# Side-chain replacements in a nanobody against a TetR C-terminal domain

The target is a bacterial TetR transcriptional regulator C-terminal domain of the Firmicutes type: MIEQFRNQELAQLHSRMNYDDILKFFAGMIEFMIREKILKKGNPELMAAQLALPVTAWINLCDREPSREEEAMGLIEKHVKQFFEIYKR

The starting binder is a 125-residue nanobody (VHH), numbered sequentially: QVQLQESGGGTVQPGGSLKLSCSAAPERISSFYLMGWFRQAPGQEREFVAGILLLFSVPYYADSVKGRFTISRDNAMNAVYLQMNSVKAEDTAVYYCAASTNRKPSLDPSSFAYWGQGTQVTVSS

Modelled complex:
């Protein structure tokens, strides 16, 4: 069961890692979740892109427009929840 | 130096409940990718019980405990919990908290760099 996502942890990950490393990290996590039957079978690299790239874009929005931080973090939360609802096994 | 400390172990009757805690210091649990619980009965290998992917707060369980045990996190307390319900004699073991910064998650104990000292859970009539 997917319980709760923390936007601050995700933002910290993006600040520590370059783009390619972020995608590889998410793909590894998704591959693990598929192997453990948490997620439906699929292409881990494409699922990682679907999960991570919108998050990256919204984190960049926060950096450019700090007054929109609440909006961006809300979108990240909704996106991640929907991703897991779509792909959960 | 990361320190994981378990608490909450003890004796419980079959069918009963017990809650284990694992606190981390000085690091926040958010610095780990994966935290979880392993257990080891005498003469047996250490086996996976439950884990949580911290970035997504996604729990996962060994088949033997699914539906009976629940793993959760509490960021304010900087801790991960294992709620053990409907316990059975076969749940008797030393329970270890473990954490990983390995970017490739695995259930193999060797993939976890950080371990607590263990807390004994005994299920007896």
């Amino acid at each position: 069961m997917i319980e709760q996502f923390r936007n601050q942890e995700l933002a910290q990950l993006h600040s520590r890692m370059n783009y390619d490393d972020i995608l590889k990290f998410f793909a590894g996590m998704i591959e693990f979740m598929i192997r453990e039957k948490i997620l439906k079978k699929g292409n881990p690299e494409l699922m990682a892109a679907q999960l991570a790239l919108p998050v990256t874009a919204w984190i960049n929005l926060c950096d450019r427009e700090p007054s929109r931080e609440e909006e961006a973090m809300g979108l990240i939360e909704k996106h991640v929840k929907q991703f897991f609802e779509i792909y959960k096994r | 130096q990361v320190q994981l400390q378990e608490s909450g172990g003890g004796t419980v009757q079959p069918g009963g409940s017990l809650k284990l805690s694992c606190s981390a210091a000085p690091e926040r649990i958010s610095s780990f990718y994966l935290m979880g619980w392993f257990r080891q009965a005498p003469g047996q290998e250490r086996e996976f019980v439950a884990g949580i992917l911290l970035l997504f707060s996604v729990p996962y369980y060994a088949d033997s405990v699914k539906g009976r045990f629940t793993i959760s996190r509490d960021n304010a307390m900087n801790a991960v919990y294992l709620q053990m319900n409907s316990v059975k004699a076969e749940d008797t073991a030393v329970y270890y908290c473990a954490a990983s910064t390995n970017r490739k998650p695995s259930l193999d104990p060797s993939s976890f760099a950080y371990w607590g000292q263990g807390t004994q859970v005994t299920v007896s009539s």

The site is mostly helical. Its hydrophobic residues include target Leu10, Phe25, Phe26, Met29, Phe32, Met33, Ile38 and Phe84, and its charged ones are Arg6, Glu9, Arg35 and Glu36. The nanobody meets it mainly through CDR2 and CDR3.

All structures and binding outcomes here are computed predictions, not measurements. Each round modifies the template, the best design so far, and is compared with it.

## Round 1: L53I

Binder Leu53, in CDR2, rests against target Met29, Phe32 and Met33. Applied to this binder, L53I is predicted to be beneficial for binding, and it enters the template. Ile53 retains only the Met33 contact in this model, so the contacts do not explain the gain.

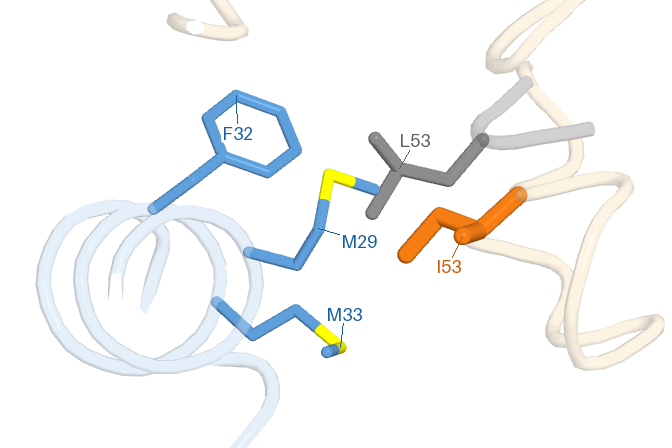
L53I beside target Met29, Phe32 and Met33, with the old side chain gray, the new one orange and target residues blue. Only one of the repeated predictions is pictured each time, with dashes for its possible hydrogen bonds; the text goes by what most predictions agree on, which may be fewer bonds.

## Round 2: L107R

Binder Leu107, in CDR3, touches target Phe32 and Glu36. Under L107R, predicted affinity moves upward, and the replacement is kept. Arg107 forms a salt bridge with Glu36, and binder Ile53 regains target Phe32. A positive partner probably suits the carboxylate better than a hydrocarbon does.

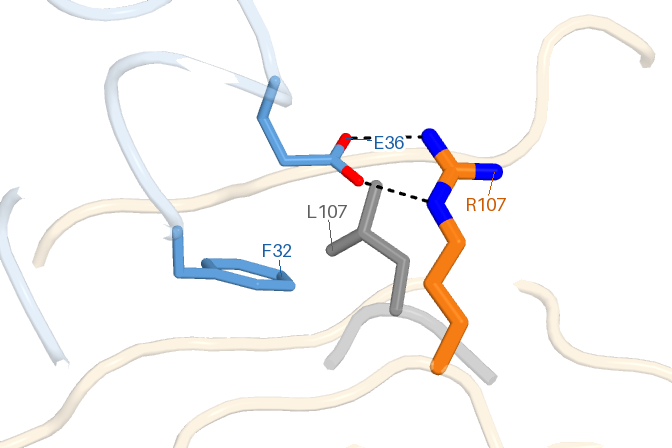
L107R with target Phe32 and Glu36.

## Round 3: R103Y + P105G

In CDR3, Arg103 contacts target Met17 and Phe25, while Pro105 lies against target Met29 and Phe32. R103Y + P105G likely makes a tighter binder, and both are carried forward. Tyr103 covers target Phe25, Gly28, Met29 and Phe32, and both new residues make backbone hydrogen bonds to target Arg35. Removing the proline may free room for the aromatic ring, though the two effects cannot be separated.

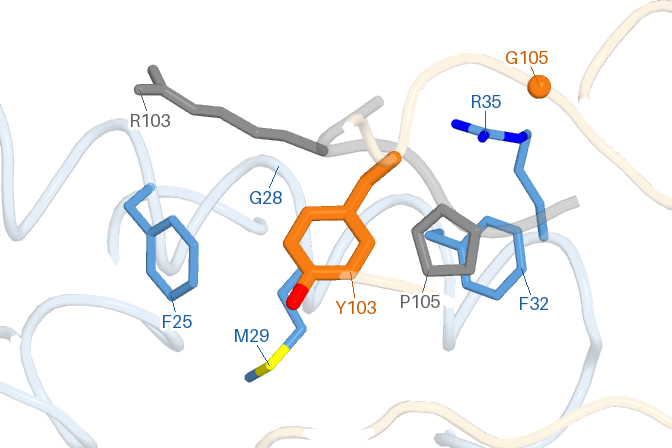
R103Y + P105G with target Phe25, Gly28, Met29, Phe32 and Arg35, the old binder laid onto the new pose.

## Round 4: L34F + Y103V

Binder Leu34, in CDR1, touches target Phe32, and Tyr103 spans the patch from target Phe25 to Phe32. The pair is predicted to be detrimental to binding and is dropped. Phe34 still meets Phe32, but Val103 reaches only Phe25 and lacks the hydrogen bond to target Arg35. The reduced coverage is a plausible cause, although L34F may contribute.

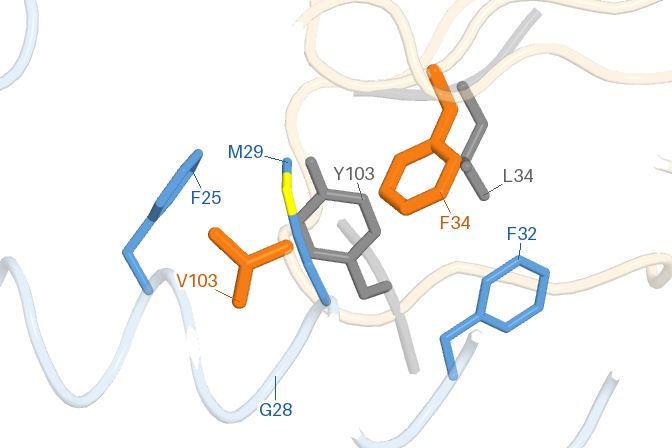
L34F + Y103V with target Phe25, Gly28, Met29 and Phe32.

## Round 5: I53R

Binder Ile53 now sits against target Met29, Phe32 and Met33. Under I53R, predicted affinity falls sharply, and the template stands. The variant cannot be placed on the target with confidence, presumably because a long, charged side chain is hard to bury among these nonpolar residues.

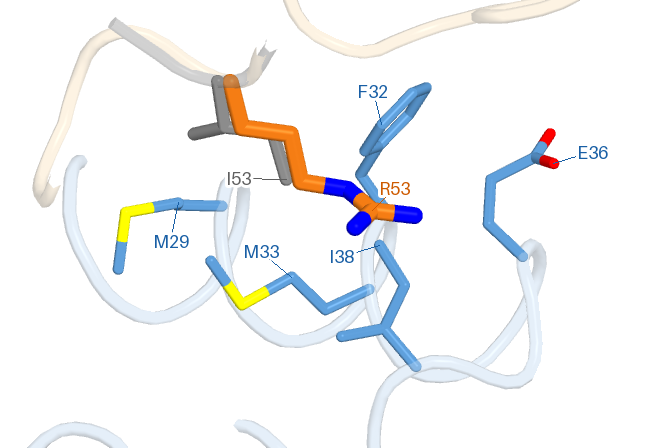
I53R laid onto the earlier design's pose, with target Met29, Phe32, Met33, Glu36 and Ile38.

## Round 6: L54I + Y103F + P109D

Binder Leu54 grazes target Glu9, Tyr103 covers the patch from target Phe25 to Phe32, and Pro109 has no stable contact. The combination likely gives a tighter binder and becomes the template. Ile54 brushes target Arg6, Phe103 keeps the tyrosine's contacts, and Asp109 stays off the target. The hydroxyl appears dispensable, but the contacts do not reveal which replacement helps.

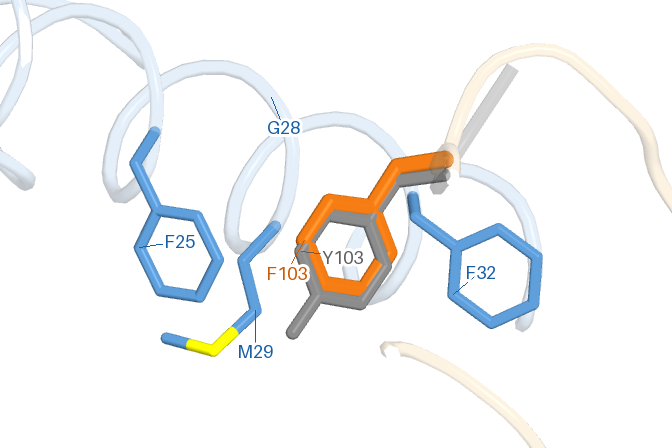
Y103F with target Phe25, Gly28, Met29 and Phe32.

## Round 7: F103L

Binder Phe103 lies across target Phe25, Gly28, Met29 and Phe32. F103L is predicted to be strongly detrimental and is not kept. Leu103 loses Phe25 and Gly28, and binder Gly105 loses its hydrogen bond to target Arg35. Hydrophobicity alone seems insufficient: because Gly28 has no side chain, it probably leaves a shallow surface that a flat ring covers best.

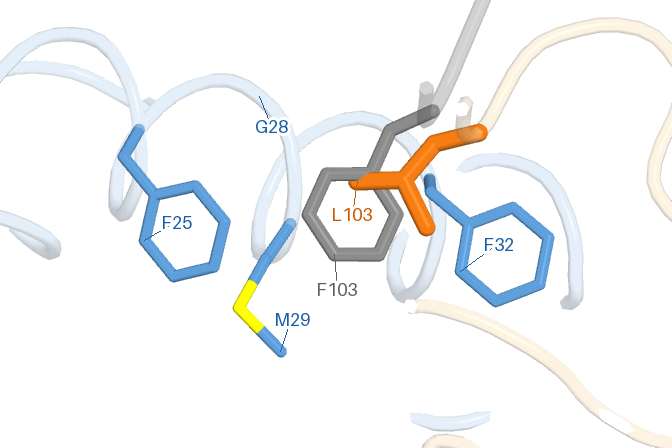
F103L with target Phe25, Gly28, Met29 and Phe32.

## Round 8: I53M + I54Y + L55K

In CDR2, Ile53 contacts target Met29, Phe32 and Met33, Ile54 grazes target Arg6, and Leu55 nestles among target Glu9, Leu10, Phe25 and Phe26. Under these replacements, predicted affinity drops steeply, and none is retained.

The pose shifts. Met53 trades Met33 for target Phe5, Tyr54 finds no stable partner, and Lys55 ends up near the like charge of target Arg16. Binder Phe56 loses target Leu51, Val80 and Phe84. A charge in a largely nonpolar pocket may dislodge the loop, but lysine is not tested alone.

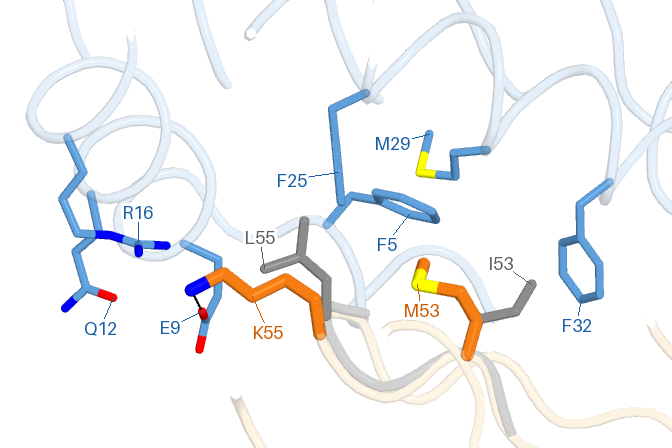
I53M and L55K with target Phe5, Glu9, Gln12, Arg16, Phe25, Met29 and Phe32, the old binder laid onto the new pose.

## Round 9: I53V

Binder Ile53 contacts target Met29, Phe32 and Met33. I53V likely makes the binder neither tighter nor looser, so isoleucine stays. Val53 gives up Met33, which binder Val58 picks up. A smaller β-branched side chain seems adequate, perhaps because this neighbor compensates.

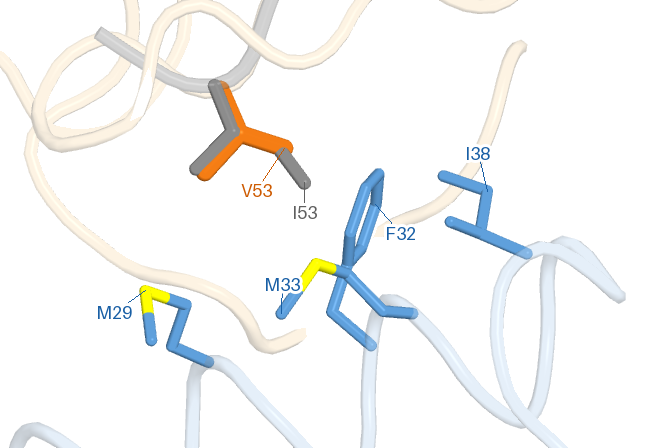
I53V with target Met29, Phe32, Met33 and Ile38.

## Round 10: F103E + K104E

Binder Phe103 covers its nonpolar patch, and Lys104 only brushes target Arg35. F103E + K104E is predicted to be highly detrimental and is discarded. Glu103 touches only target Phe25, Glu104 has no lasting contact, and binder Leu55 loses Phe25. A carboxylate is probably a poor substitute for the ring, though the added charge at 104 may also matter.

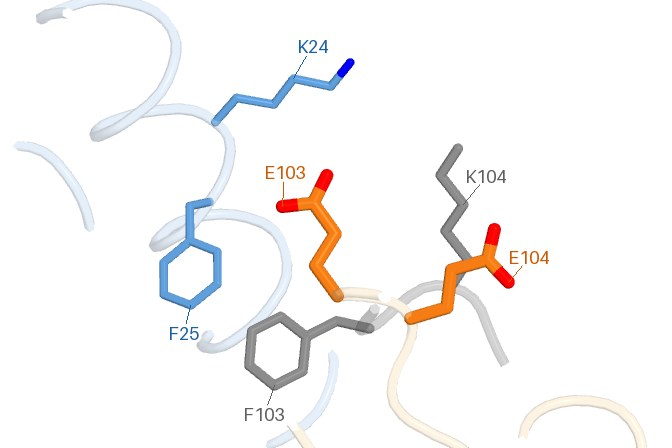
F103E + K104E with target Lys24 and Phe25, the old binder laid onto the new pose.

## Round 11: L55I + Y60V

Binder Leu55 contacts target Glu9, Leu10, Phe25 and Phe26, while Tyr60, also in CDR2, lies on target Phe32, Glu36 and Ile38. Under L55I + Y60V, predicted affinity moves downward, and the template is unchanged. Ile55 misses Phe26, and Val60 keeps only Ile38. Both remain nonpolar but reach less far, and either could account for the decline.

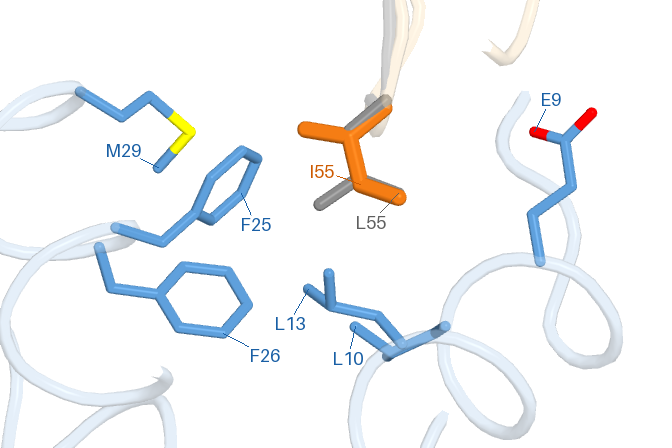
L55I with target Glu9, Leu10, Leu13, Phe25, Phe26 and Met29.

## Round 12: L34Y + L55V + S106F

Binder Leu34 touches target Phe32, Leu55 reaches target Glu9, Leu10, Phe25 and Phe26, and Ser106 has no stable contact. The set likely makes a much looser binder and is dropped.

Tyr34 leaves the interface, and Val55 loses both phenylalanines. Phe106 settles on target Gly28, Met29 and Phe32, while binder Phe103 loses Gly28 and Phe32. The two rings may compete for one surface, and an underfilled pocket at 55 may add to the cost.

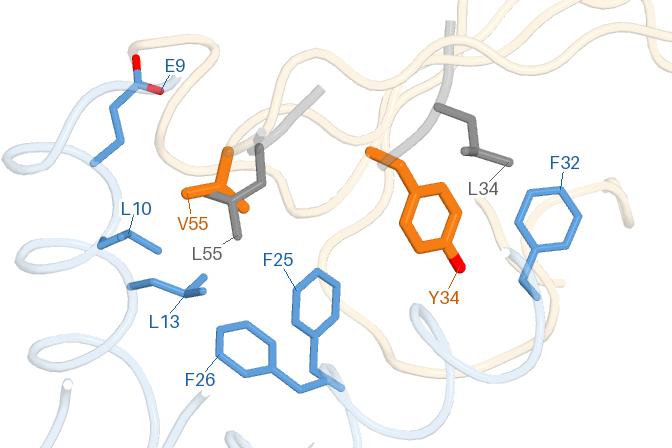
L34Y and L55V with target Glu9, Leu10, Leu13, Phe25, Phe26 and Phe32.

## Round 13: G105I

Binder Gly105 hydrogen-bonds to target Arg35 through its backbone. G105I is predicted to be severely detrimental, so glycine remains. No reliable bound arrangement emerges. With a ring at 103, the loop may lack room for a bulky side chain or need a backbone conformation that isoleucine resists.

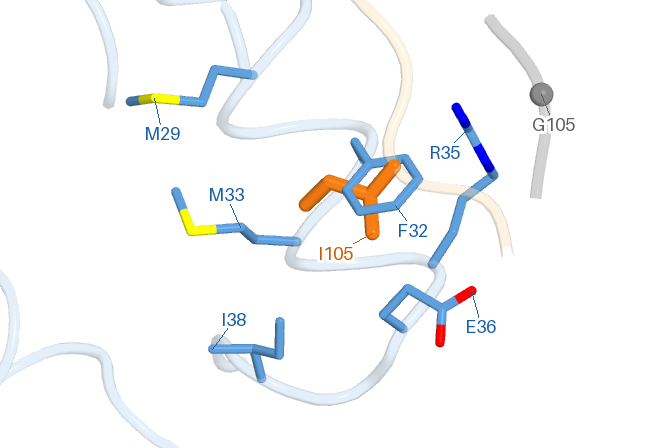
G105I laid onto the earlier design's pose, with target Met29, Phe32, Met33, Arg35, Glu36 and Ile38.

## Round 14: F103I

Binder Phe103 spans target Phe25, Gly28, Met29 and Phe32 and hydrogen-bonds to target Arg35. Under F103I, predicted affinity moves far downward, and the replacement is set aside. Ile103 retains only Phe25, as valine does in round 4. Branched aliphatic side chains apparently cannot reproduce the ring's broad contact.

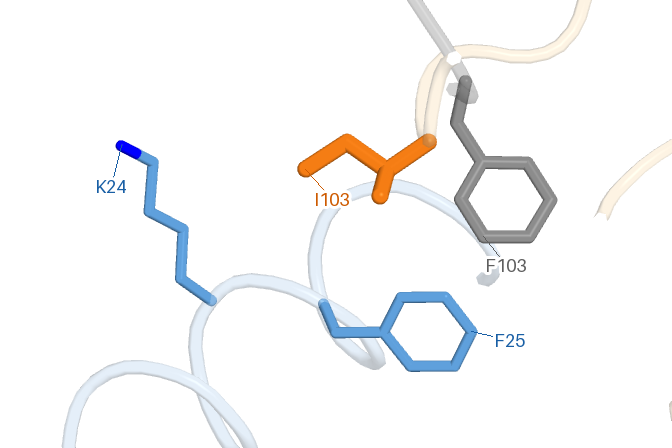
F103I with target Lys24 and Phe25, the old binder laid onto the new pose.

## Round 15: Y60E

Binder Tyr60 rests on target Phe32, Glu36 and Ile38. Y60E likely makes the binder much looser than the template and is not adopted. The model yields no dependable pose. Glutamate would remove aromatic packing and put a negative charge beside Glu36, and both are probably costly.

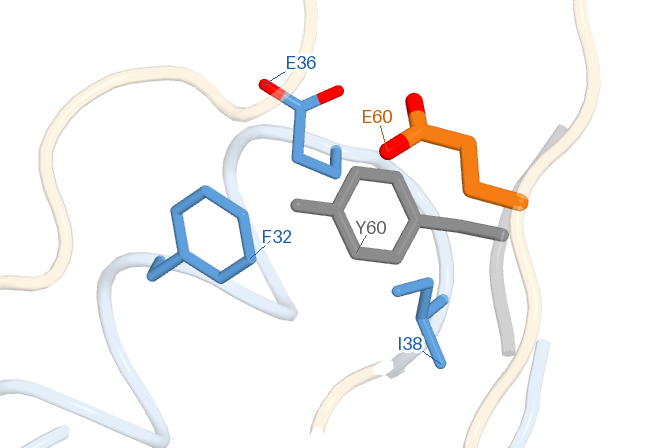
Y60E with target Phe32, Glu36 and Ile38.

## Round 16: F103R

This replacement restores the starting residue where binder Phe103 covers target Phe25, Gly28, Met29 and Phe32. It is predicted to be detrimental, and phenylalanine stays. Arg103 keeps Met29, Phe32 and the backbone bond to target Arg35, but misses Phe25 and Gly28. Its long chain and planar tip may partly mimic a ring, which would explain a milder predicted loss than with leucine or isoleucine.

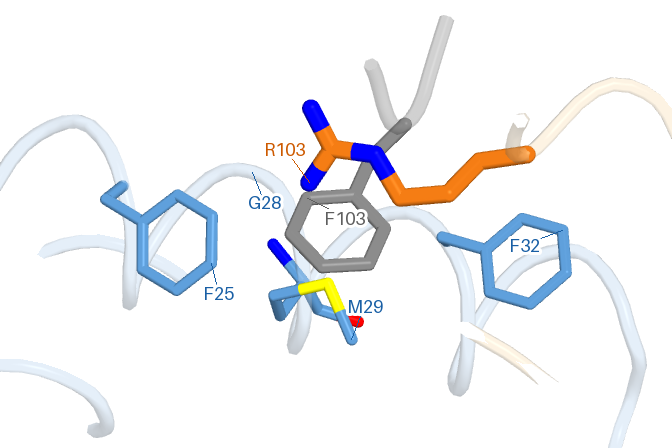
F103R with target Phe25, Gly28, Met29 and Phe32.

## Round 17: L34V

Binder Leu34 touches target Phe32. Under L34V, predicted affinity barely moves, and the template keeps leucine. Val34 preserves the contact. Binder Ser106 gains target Phe32 and Glu36 while Gly105 loses its bond to target Arg35, changes that may offset each other.

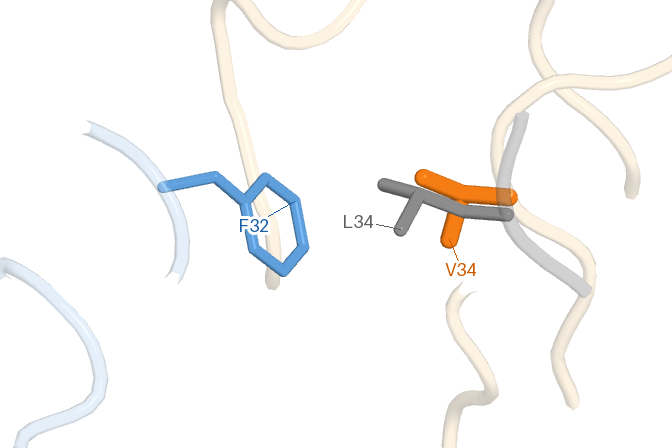
L34V with target Phe32.

## Round 18: L34Y + S57G + S106T

Binder Leu34 contacts target Phe32, Ser57 in CDR2 hydrogen-bonds to target Arg6, and Ser106 has no stable partner. The combination likely gives a looser binder and is dropped.

Tyr34 reaches target Met29 and Phe32, Thr106 grazes Phe32, and Gly57 loses the hydrogen bond. Binder Phe56 loses target Leu10 and Met29, and framework Arg73 loses its salt bridge with target Glu9. Weaker anchoring on this side is a plausible cause, but no single replacement is isolated.

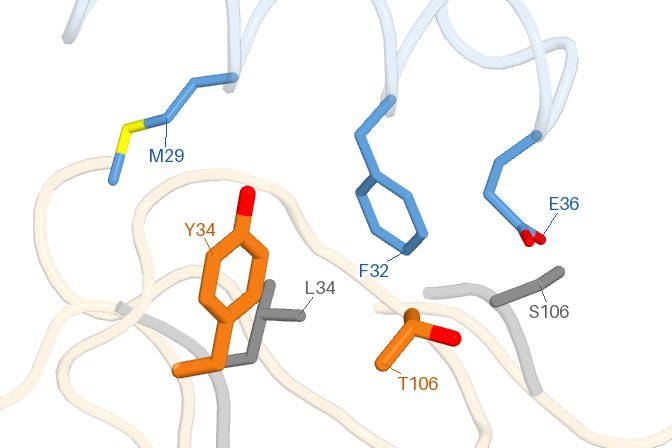
L34Y and S106T with target Met29, Phe32 and Glu36.

## Round 19: R107V

Binder Arg107 lies against target Glu36 and forms a salt bridge with it. R107V is predicted to be strongly detrimental, and arginine is retained. Val107 only skims Glu36, and binder Tyr60 loses that residue too. Together with round 2, this suggests that the position needs both reach and positive charge.

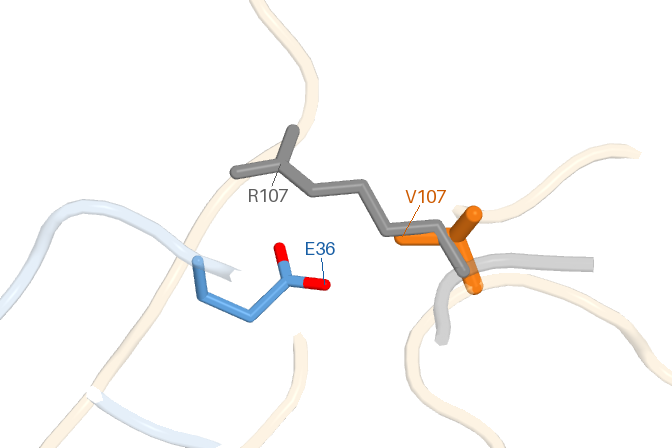
R107V with target Glu36.

## Final design

The best design is the template from round 6, which carries L53I + L54I + R103F + P105G + L107R + P109D. It is predicted to bind far better than the starting nanobody, and its interface is modelled with confidence.

Final sequence: QVQLQESGGGTVQPGGSLKLSCSAAPERISSFYLMGWFRQAPGQEREFVAGIIILFSVPYYADSVKGRFTISRDNAMNAVYLQMNSVKAEDTAVYYCAASTNFKGSRDDSSFAYWGQGTQVTVSS

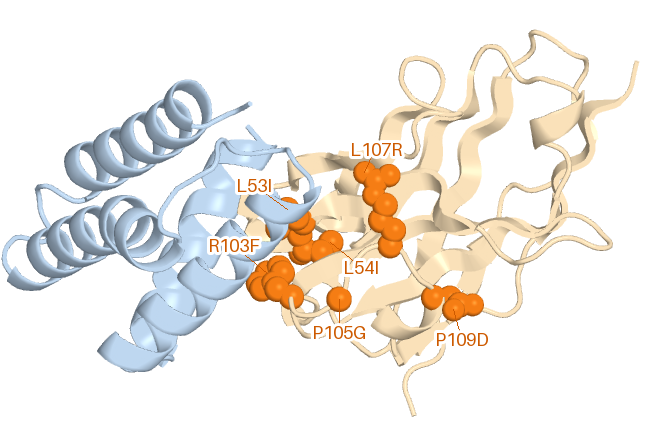
The final complex, with the target pale blue, the binder pale orange and side chains that differ from the start as orange spheres.

## What this target wants from a binder

The predictions favor close nonpolar packing with polar contacts at the edges. In CDR3, they favor an aromatic ring at binder position 103 across target Phe25, Gly28, Met29 and Phe32, glycine at 105 near target Arg35, and arginine at 107 against target Glu36.

In CDR2, they favor isoleucine or valine at 53 against target Met29 and Phe32, and tyrosine at 60 over target Phe32, Glu36 and Ile38. Leucine appears preferred at 55, although its alternatives come only in combinations. Binder Phe56 fills a hydrophobic region that includes target Phe26, Leu51, Val80 and Phe84, but it is never varied. Binder Ser57 and Arg73 pair with target Arg6 and Glu9, respectively, and neither is tested alone. In CDR1, position 34 accepts leucine or valine.

The predictions disfavor arginine at 53, glutamate at 60, branched aliphatic or charged side chains at 103, isoleucine at 105 and aliphatic residues at 107. Less certainly, they also disfavor a charged or β-branched residue at 55 and a second ring at 106 competing with Phe103.